# Fitting a minibinder to a myelin P2-like protein

The site on the myelin P2 protein-like target from Amphiura filiformis posed a problem of mixed chemistry. Exposed aliphatic and aromatic side chains lay among lysines and asparagines, so a binder had to cover an oily surface while leaving polar groups with water or a partner.

Target sequence: MDKFCGKYSLEKSENFDEFMKALGVNIALRKIAQFNKSQMTISQEGDHITFFSESSFKNFKVTFKLGEDFSDTSPDGRKVINNMYLEDGKLIQKEKPAPGESGKEVTYVRDIDANGDLVVVCTVEDITCKRFFKKI

Starting minibinder, 68 residues: ELDPEDAEELFNQFRKLIEKARNSGNPESIINILEKIAEAYKDDPEVSEKLEEILRRAKKELKPKYYE

This is the structural model for those sequences.
Amino acid sequence: MDKFCGKYSLEKSENFDEFMKALGVNIALRKIAQFNKSQMTISQEGDHITFFSESSFKNFKVTFKLGEDFSDTSPDGRKVINNMYLEDGKLIQKEKPAPGESGKEVTYVRDIDANGDLVVVCTVEDITCKRFFKKI
Amino acid sequence: ELDPEDAEELFNQFRKLIEKARNSGNPESIINILEKIAEAYKDDPEVSEKLEEILRRAKKELKPKYYE
Repeated sequence: MDKFCGKYSLEKSENFDEFMKALGVNIALRKIAQFNKSQMTISQEGDHITFFSESSFKNFKVTFKLGEDFSDTSPDGRKVINNMYLEDGKLIQKEKPAPGESGKEVTYVRDIDANGDLVVVCTVEDITCKRFFKKI
Repeated sequence: ELDPEDAEELFNQFRKLIEKARNSGNPESIINILEKIAEAYKDDPEVSEKLEEILRRAKKELKPKYYE
């Protein structure tokens, strides 16, 4: 986890609109998300990890333990169950609809590149998007 | 870029988001993002003009509330 801790600023996204379309996100929210400049802070205290996302649109904060299911509301308002774990030095997030909810399963794979920047690969069905965060 | 149905849905959804933000919080964050979107569509005058109209109405209603 140490390599992931830090503060990052969203720099660019690839295929983000198609990814959000596949999740059923309405067009206005997709445009907001495409133009929204956000920062991500990843921190750890003991076995608790915190993701804190800040933007002019909306702030999101979640604290979790690796390997344990936790309930959350996704940035687009879906009720979900998440599980986060490390695999081959990558941080894997498996997101599924909460009990009684409909929706699609989403996988996020986070890694740190050679420059120390955060790359997030988002997958739903056969649609993949990439989001690039520069370490600040 | 946008077909007519997508463009009309965009306009309707933005009006709804601004109204919701006015009633429950700070609509300025939506307005700021909408300004960026309108600039990105400046080469499509039909879309840009409509987004700017939505902006003007939202700012007008906001000014009396926050202007001193």

Every structure and outcome described here was computed, and none was measured.

Initially, binder helix 1 lay against target Asn26 through Ile32, while helix 2 met target Lys31, Ile32, Phe35 and the loop bearing Ser56 and Phe57. Each round made substitutions in the template, meaning the best design up to that point.

## The centre of the helical face

Round 1 combined p.Glu1Ser, p.Asp6Glu, p.Phe14Leu and p.Ile30Leu, which made the predicted interaction stronger relative to the starting design. In helix 1, Leu14 kept the former phenylalanine's contact with target Ala28 but not Ile32, which binder Ile37 now reached. Binder Leu30 only grazed target Ile32 and Phe57, and contacts at positions 1 and 6 were unchanged. Removing the ring may have let the helices settle differently, although no substitution was isolated. All four were kept.

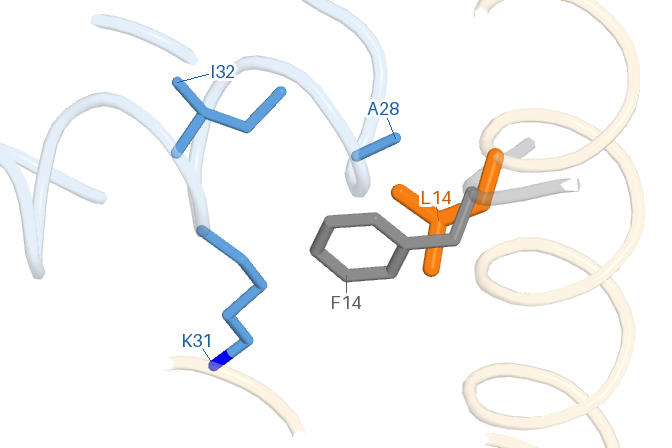
The p.Phe14Leu substitution, with the old side chain gray, the new one orange, and target Ala28, Lys31 and Ile32 blue. Throughout, dashed lines are the polar contacts of just the one model drawn; the discussion ignores those that don't recur across predictions.

Carrying p.Leu17Ile and p.Asn26Ser in round 2, the modelled complex appeared more stable than the template. Binder Leu17 had touched only target Leu29, whereas Ile17 also reached Ala28, Ile32 and Phe57. Branching nearer the backbone plausibly suited this hydrophobic cluster, though binder Ser26, still without a steady contact, could have contributed. Both were carried forward.

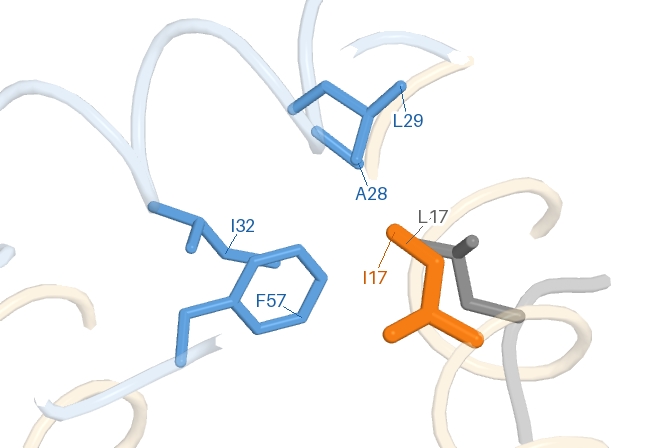
The p.Leu17Ile substitution among target Ala28, Leu29, Ile32 and Phe57.

With the template as baseline, p.Glu6Gln and p.Lys36Glu in round 3 sharply lowered predicted affinity. Binder Lys36 had rested on target Phe35, near the like charge of target Lys37. Glu36 instead formed a salt bridge with target Lys31 in a different binding pose, and Gln6 lost a faint contact with target Ile27. The new charge pair apparently did not compensate for the rearrangement, and the template stayed.

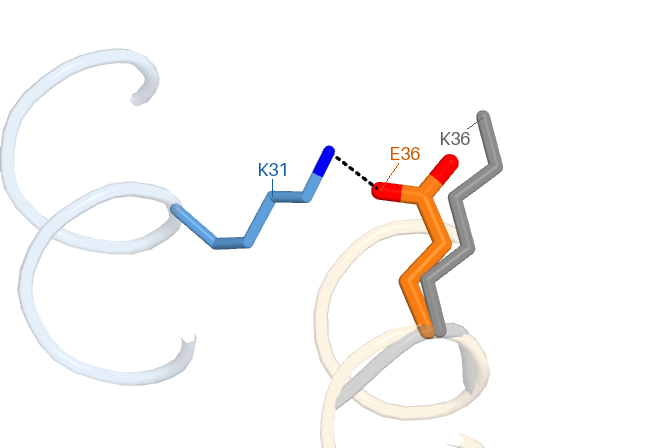
The p.Lys36Glu substitution beside target Lys31, with the old binder laid onto the new pose.

## Around target Ile27 and Ala28

In round 4, p.Glu6Pro and p.Leu14Val made the predicted interaction far weaker than the template's. No reliable pose emerged, so new contacts could not be read. Proline may have disturbed helix 1, and valine may have been too short to reach target Ala28 as leucine had. Neither was kept.

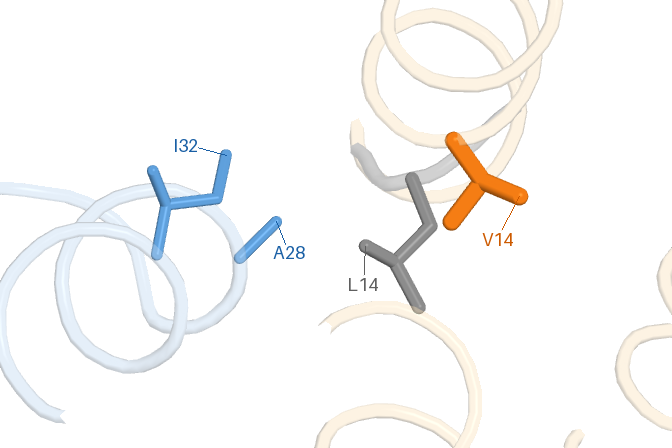
The p.Leu14Val substitution near target Ala28 and Ile32.

With p.Glu9Ser, p.Leu10Tyr and p.Gln13Leu in round 5, the computed complex appeared much less stable than the template, and they were dropped. Binder Glu9 and Leu10 had covered target Ile27, and Gln13 had hydrogen-bonded to target Asn26. The variant could not be placed confidently, perhaps because tyrosine crowded the patch or because leucine could not supply that bond.

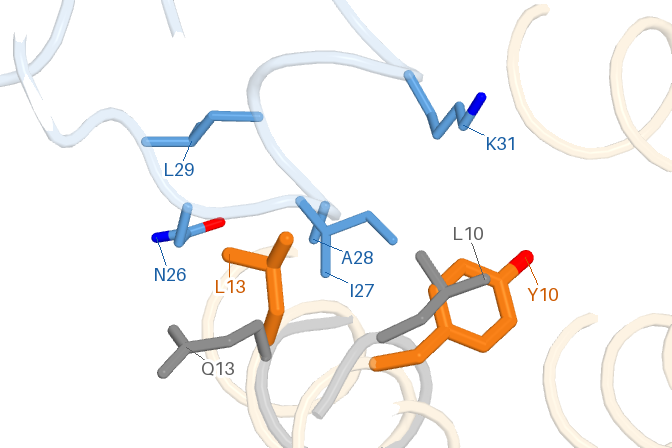
The p.Leu10Tyr and p.Gln13Leu substitutions, overlaid on the earlier pose, with target Asn26, Ile27, Ala28, Leu29 and Lys31.

Round 6 brought p.Leu2Gln, p.Glu6Gln, p.Leu14Ile and p.Tyr41Met, which put expected affinity far below the template's and were discarded. Binder Leu2 had leaned on target Ile27, and Tyr41 had hydrogen-bonded to target Lys31. Glutamine is less hydrophobic than leucine and methionine lacks a hydroxyl, but without a dependable pose these remained only possible causes.

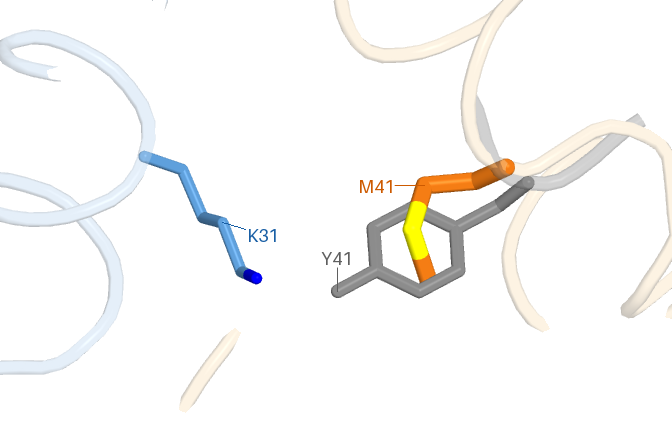
The p.Tyr41Met substitution, overlaid on the earlier pose, beside target Lys31.

Relative to the template, p.Pro4Gln in round 7 made the predicted interaction neither stronger nor weaker. Neither side chain, early in helix 1, engaged the target steadily. Binder Tyr41 lost its packing against target Lys31 at no evident cost, and Pro4 stayed.

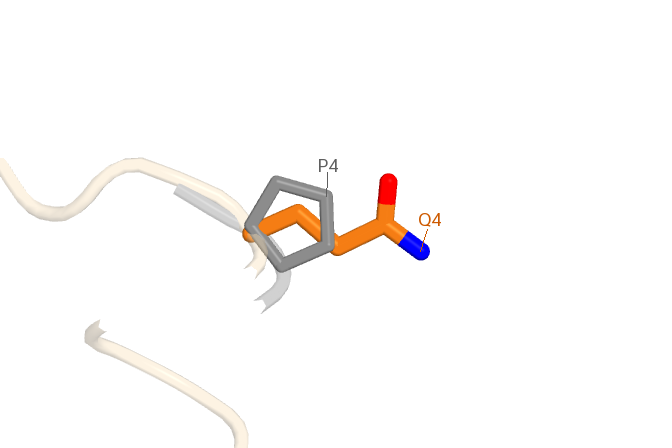
The p.Pro4Gln substitution, with no target residue close enough to draw.

Carrying p.Leu2Ile, p.Glu9Tyr, p.Ile17Val and p.Lys36Trp in round 8, the modelled complex appeared far less stable than the template, which was retained. The binder's placement became uncertain. Valine may have underfilled the cluster around target Ile32, while the new rings may have fitted poorly beside target Ile27 and Phe35.

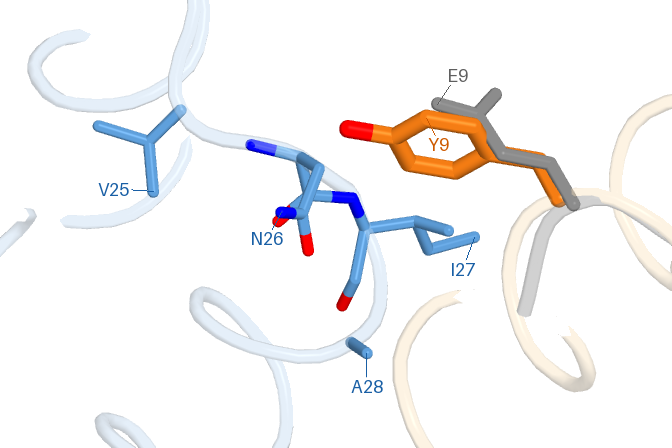
The p.Glu9Tyr substitution, overlaid on the earlier pose, near target Val25, Asn26, Ile27 and Ala28.

Against the same baseline, p.Glu9Ala and p.Ile17Met in round 9 greatly lowered predicted affinity. Binder Ala9 only brushed target Ile27, where glutamate's longer chain had packed. Met17 held target Leu29 and Ile32 but lost Ala28 and Phe57. Thinner packing at both positions was a likely cause, and neither substitution advanced.

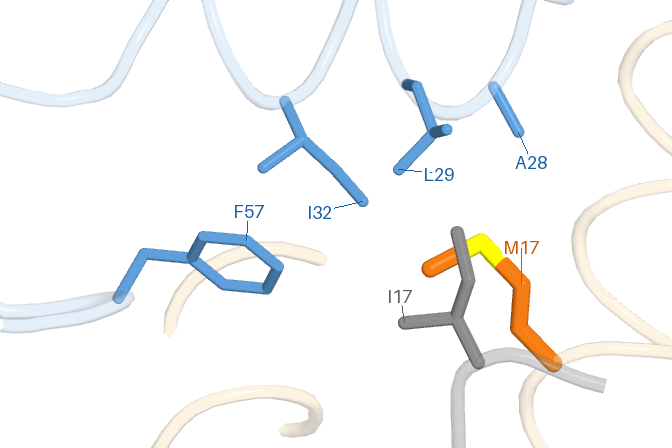
The p.Ile17Met substitution among target Ala28, Leu29, Ile32 and Phe57.

In round 10, p.Leu10Val and p.Lys36Ala made the computed interaction much weaker than the template's and were set aside. No trustworthy pose remained. Both shortened a packing side chain, Leu10 on target Ile27 and Ala28, and Lys36 on target Phe35. Any relief of repulsion from target Lys37 was apparently outweighed.

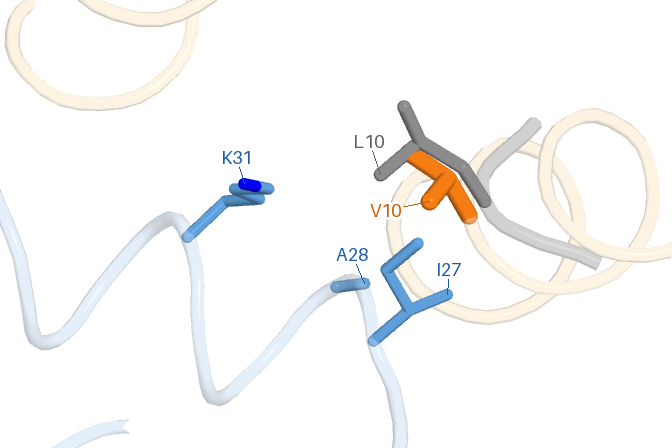
The p.Leu10Val substitution, overlaid on the earlier pose, with target Ile27, Ala28 and Lys31.

## The target's Phe57 loop and the neighbouring helix

With p.Asn12Ser, p.Ala21Glu and p.Pro27Leu in round 11, the predicted complex appeared more stable than the template. Binder Ala21 had made no steady contact, but Glu21 reached from helix 1 to lie against target Phe57 and form a salt bridge with target Lys58. Binder Ser26 also gained packing on Phe57, and Leu30 on target Ile32. Glutamate's methylenes and terminal charge seemed well matched to this loop, although Ser12 and Leu27, both off the interface, may have helped indirectly. All three entered the template.

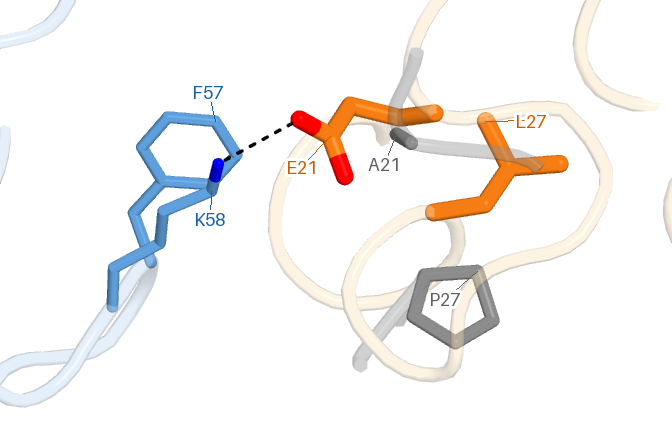
The p.Ala21Glu and p.Pro27Leu substitutions with target Phe57 and Lys58.

From that new baseline, p.Ser29Gly alone in round 12 raised predicted affinity. In helix 2, Ser29 had hydrogen-bonded to the backbone of target Ser56, which glycine merely skimmed. Binder Leu14 gained target Ile32 and binder Ile33 gained target Phe35, while Ile17 left target Ala28. Removing the side chain may have allowed a closer fit worth more than the bond. Gly29 was kept.

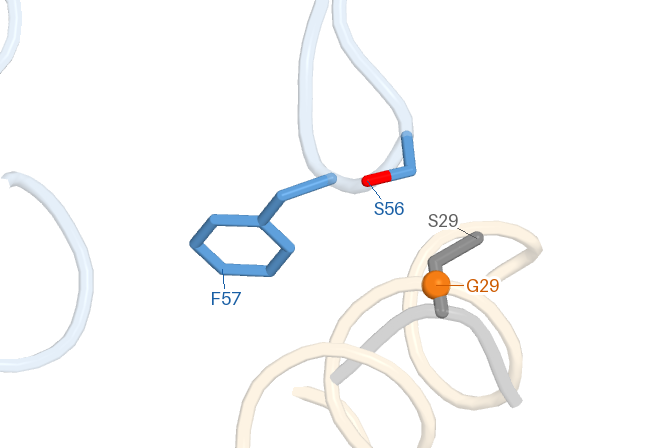
The p.Ser29Gly substitution beside target Ser56 and Phe57.

Relative to the template, p.Ser26Arg and p.Ile33Phe in round 13 made the modelled interaction far weaker. Arg26 rested on target Lys58, giving up serine's packing on target Phe57 and its hydrogen bond to that residue's backbone. Phe33 added target Ser56 to its contacts, but binder Ile17 lost target Ile32 and Glu21 lost Phe57. The added bulk may have propped the surfaces apart, and both substitutions were dropped.

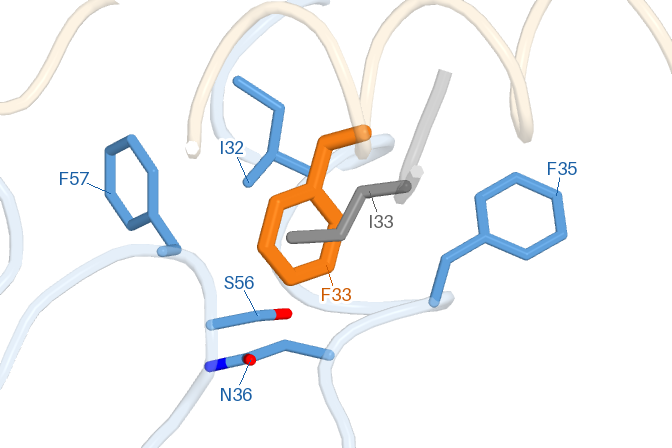
The p.Ile33Phe substitution among target Ile32, Phe35, Asn36, Ser56 and Phe57.

Carrying p.Ile18Val and p.Glu49Arg in round 14, the computed complex appeared about as stable as the template, which stayed. These positions, in helices 1 and 3, had no lasting target contact before or after. Binder Ile33 slipped off target Phe35 without a clear penalty.

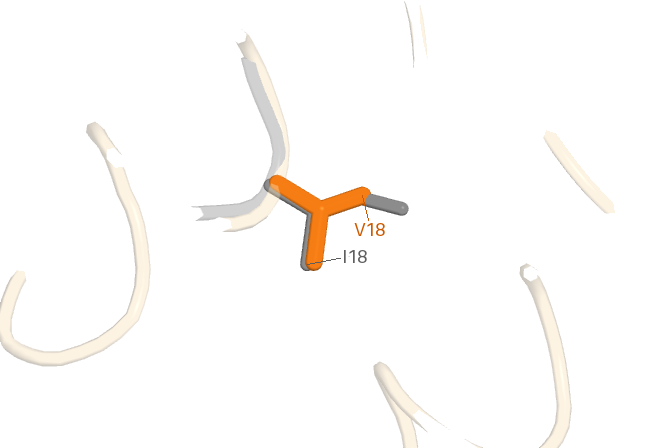
The p.Ile18Val substitution, with no target residue near enough to show.

Round 15 tried p.Glu6Trp, p.Ile17Leu and p.Gly29His, which took expected affinity far below baseline and were not kept. The pose was unresolved. Leucine may have fitted target Leu29 and Ile32 less well than isoleucine, consistent with round 2, and histidine may have crowded target Ser56.

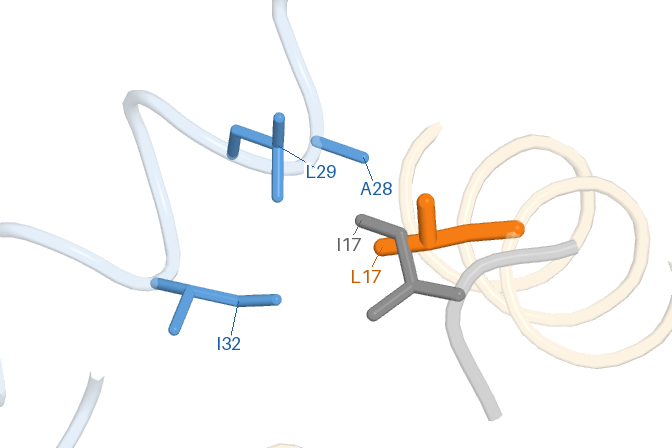
The p.Ile17Leu substitution near target Ala28, Leu29 and Ile32.

In round 16, p.Leu10Ile, p.Leu14Phe, p.Gly29Leu and p.Tyr41Asp made the predicted interaction much weaker than the template's and were discarded. With no credible pose, the cause stayed open. Candidates included reshaped packing over target Ala28, bulk beside target Ser56, and loss of tyrosine's hydrogen bond to target Lys31.

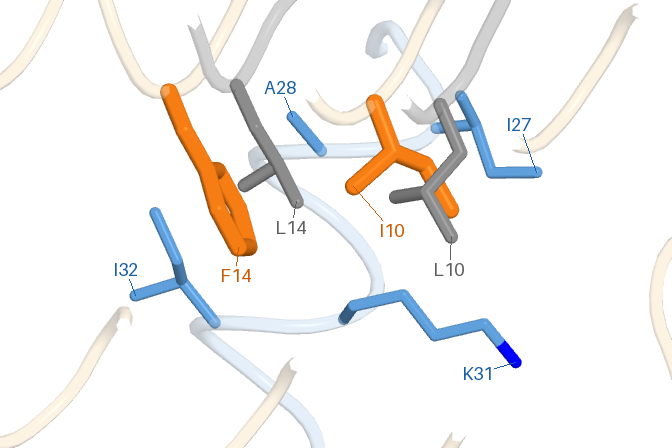
The p.Leu10Ile and p.Leu14Phe substitutions with target Ile27, Ala28, Lys31 and Ile32.

With p.Gln13His, p.Gly29Leu and p.Ala40Leu in round 17, the modelled complex appeared far less stable than the template, which again stood. No arrangement was convincing. Binder Gly29 and Ala40 had faced target Ser56 and Phe35, respectively, where leucines may have lacked room, and histidine may have upset glutamine's contact with target Asn26.

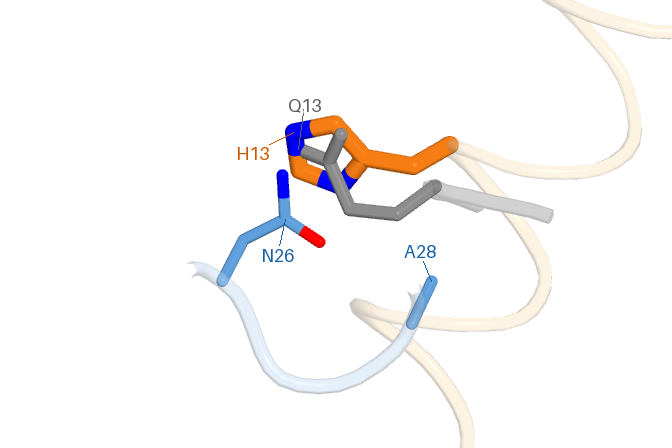
The p.Gln13His substitution, overlaid on the earlier pose, near target Asn26 and Ala28.

With the template as baseline, p.Glu21Val and p.Ser26Phe in round 18 lowered predicted affinity. Val21 lost both target Phe57 and the salt bridge to target Lys58. Phe26 spread over target Phe57, Lys58 and Asn59 but lacked serine's hydrogen bond. The added packing seemingly fell short of replacing the polar interactions, and neither substitution was kept.

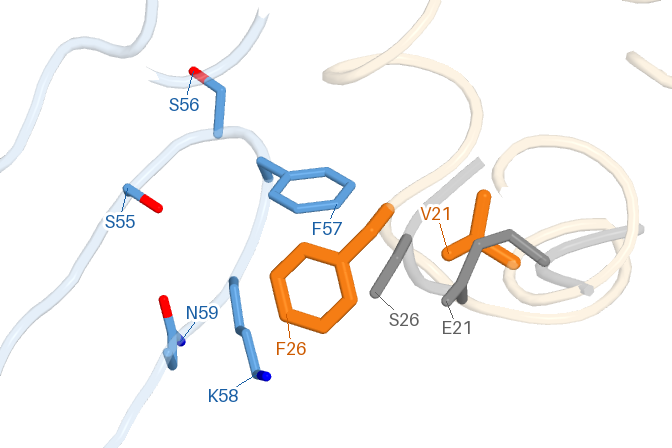
The p.Ser26Phe and p.Glu21Val substitutions along target Ser55 through Asn59.

## The whole interface

The best design was the template from round 12, predicted to bind far better than the start.

Its sequence: SLDPEEAEELFSQLRKIIEKERNSGSLEGLINILEKIAEAYKDDPEVSEKLEEILRRAKKELKPKYYE

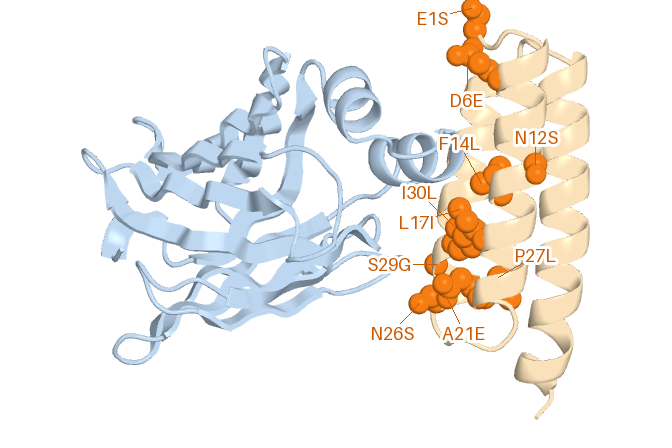
The final complex, with the target pale blue, the binder pale orange, and side chains differing from the start as orange spheres.

The predictions favored a centre of medium-sized aliphatic side chains. Binder Leu10, Leu14 and Ile17 covered target Ile27, Ala28, Leu29 and Ile32, while binder Leu30, Ile33 and Ile37 covered target Ile32, Phe35 and Phe57. Small residues suited the close approaches, with Gly29 beside target Ser56 and, less certainly, Ala40 on target Phe35.

At the rim, they favored polar side chains with a partner or a surface to rest on. Binder Glu21 paired with target Lys58, Ser26 with the backbone of target Phe57, and Tyr41 with target Lys31. Binder Glu9, Gln13 and Lys36 lay against target Ile27, Asn26 and Phe35, respectively.

They disfavored added bulk at binder positions 26, 29, 33 and 40, shortening or reshaping at 9, 10, 14 and 17, and replacing Lys36 despite its like-charged neighbour. Only the gain from Gly29 was isolated, so the other preferences remained inferences from grouped substitutions.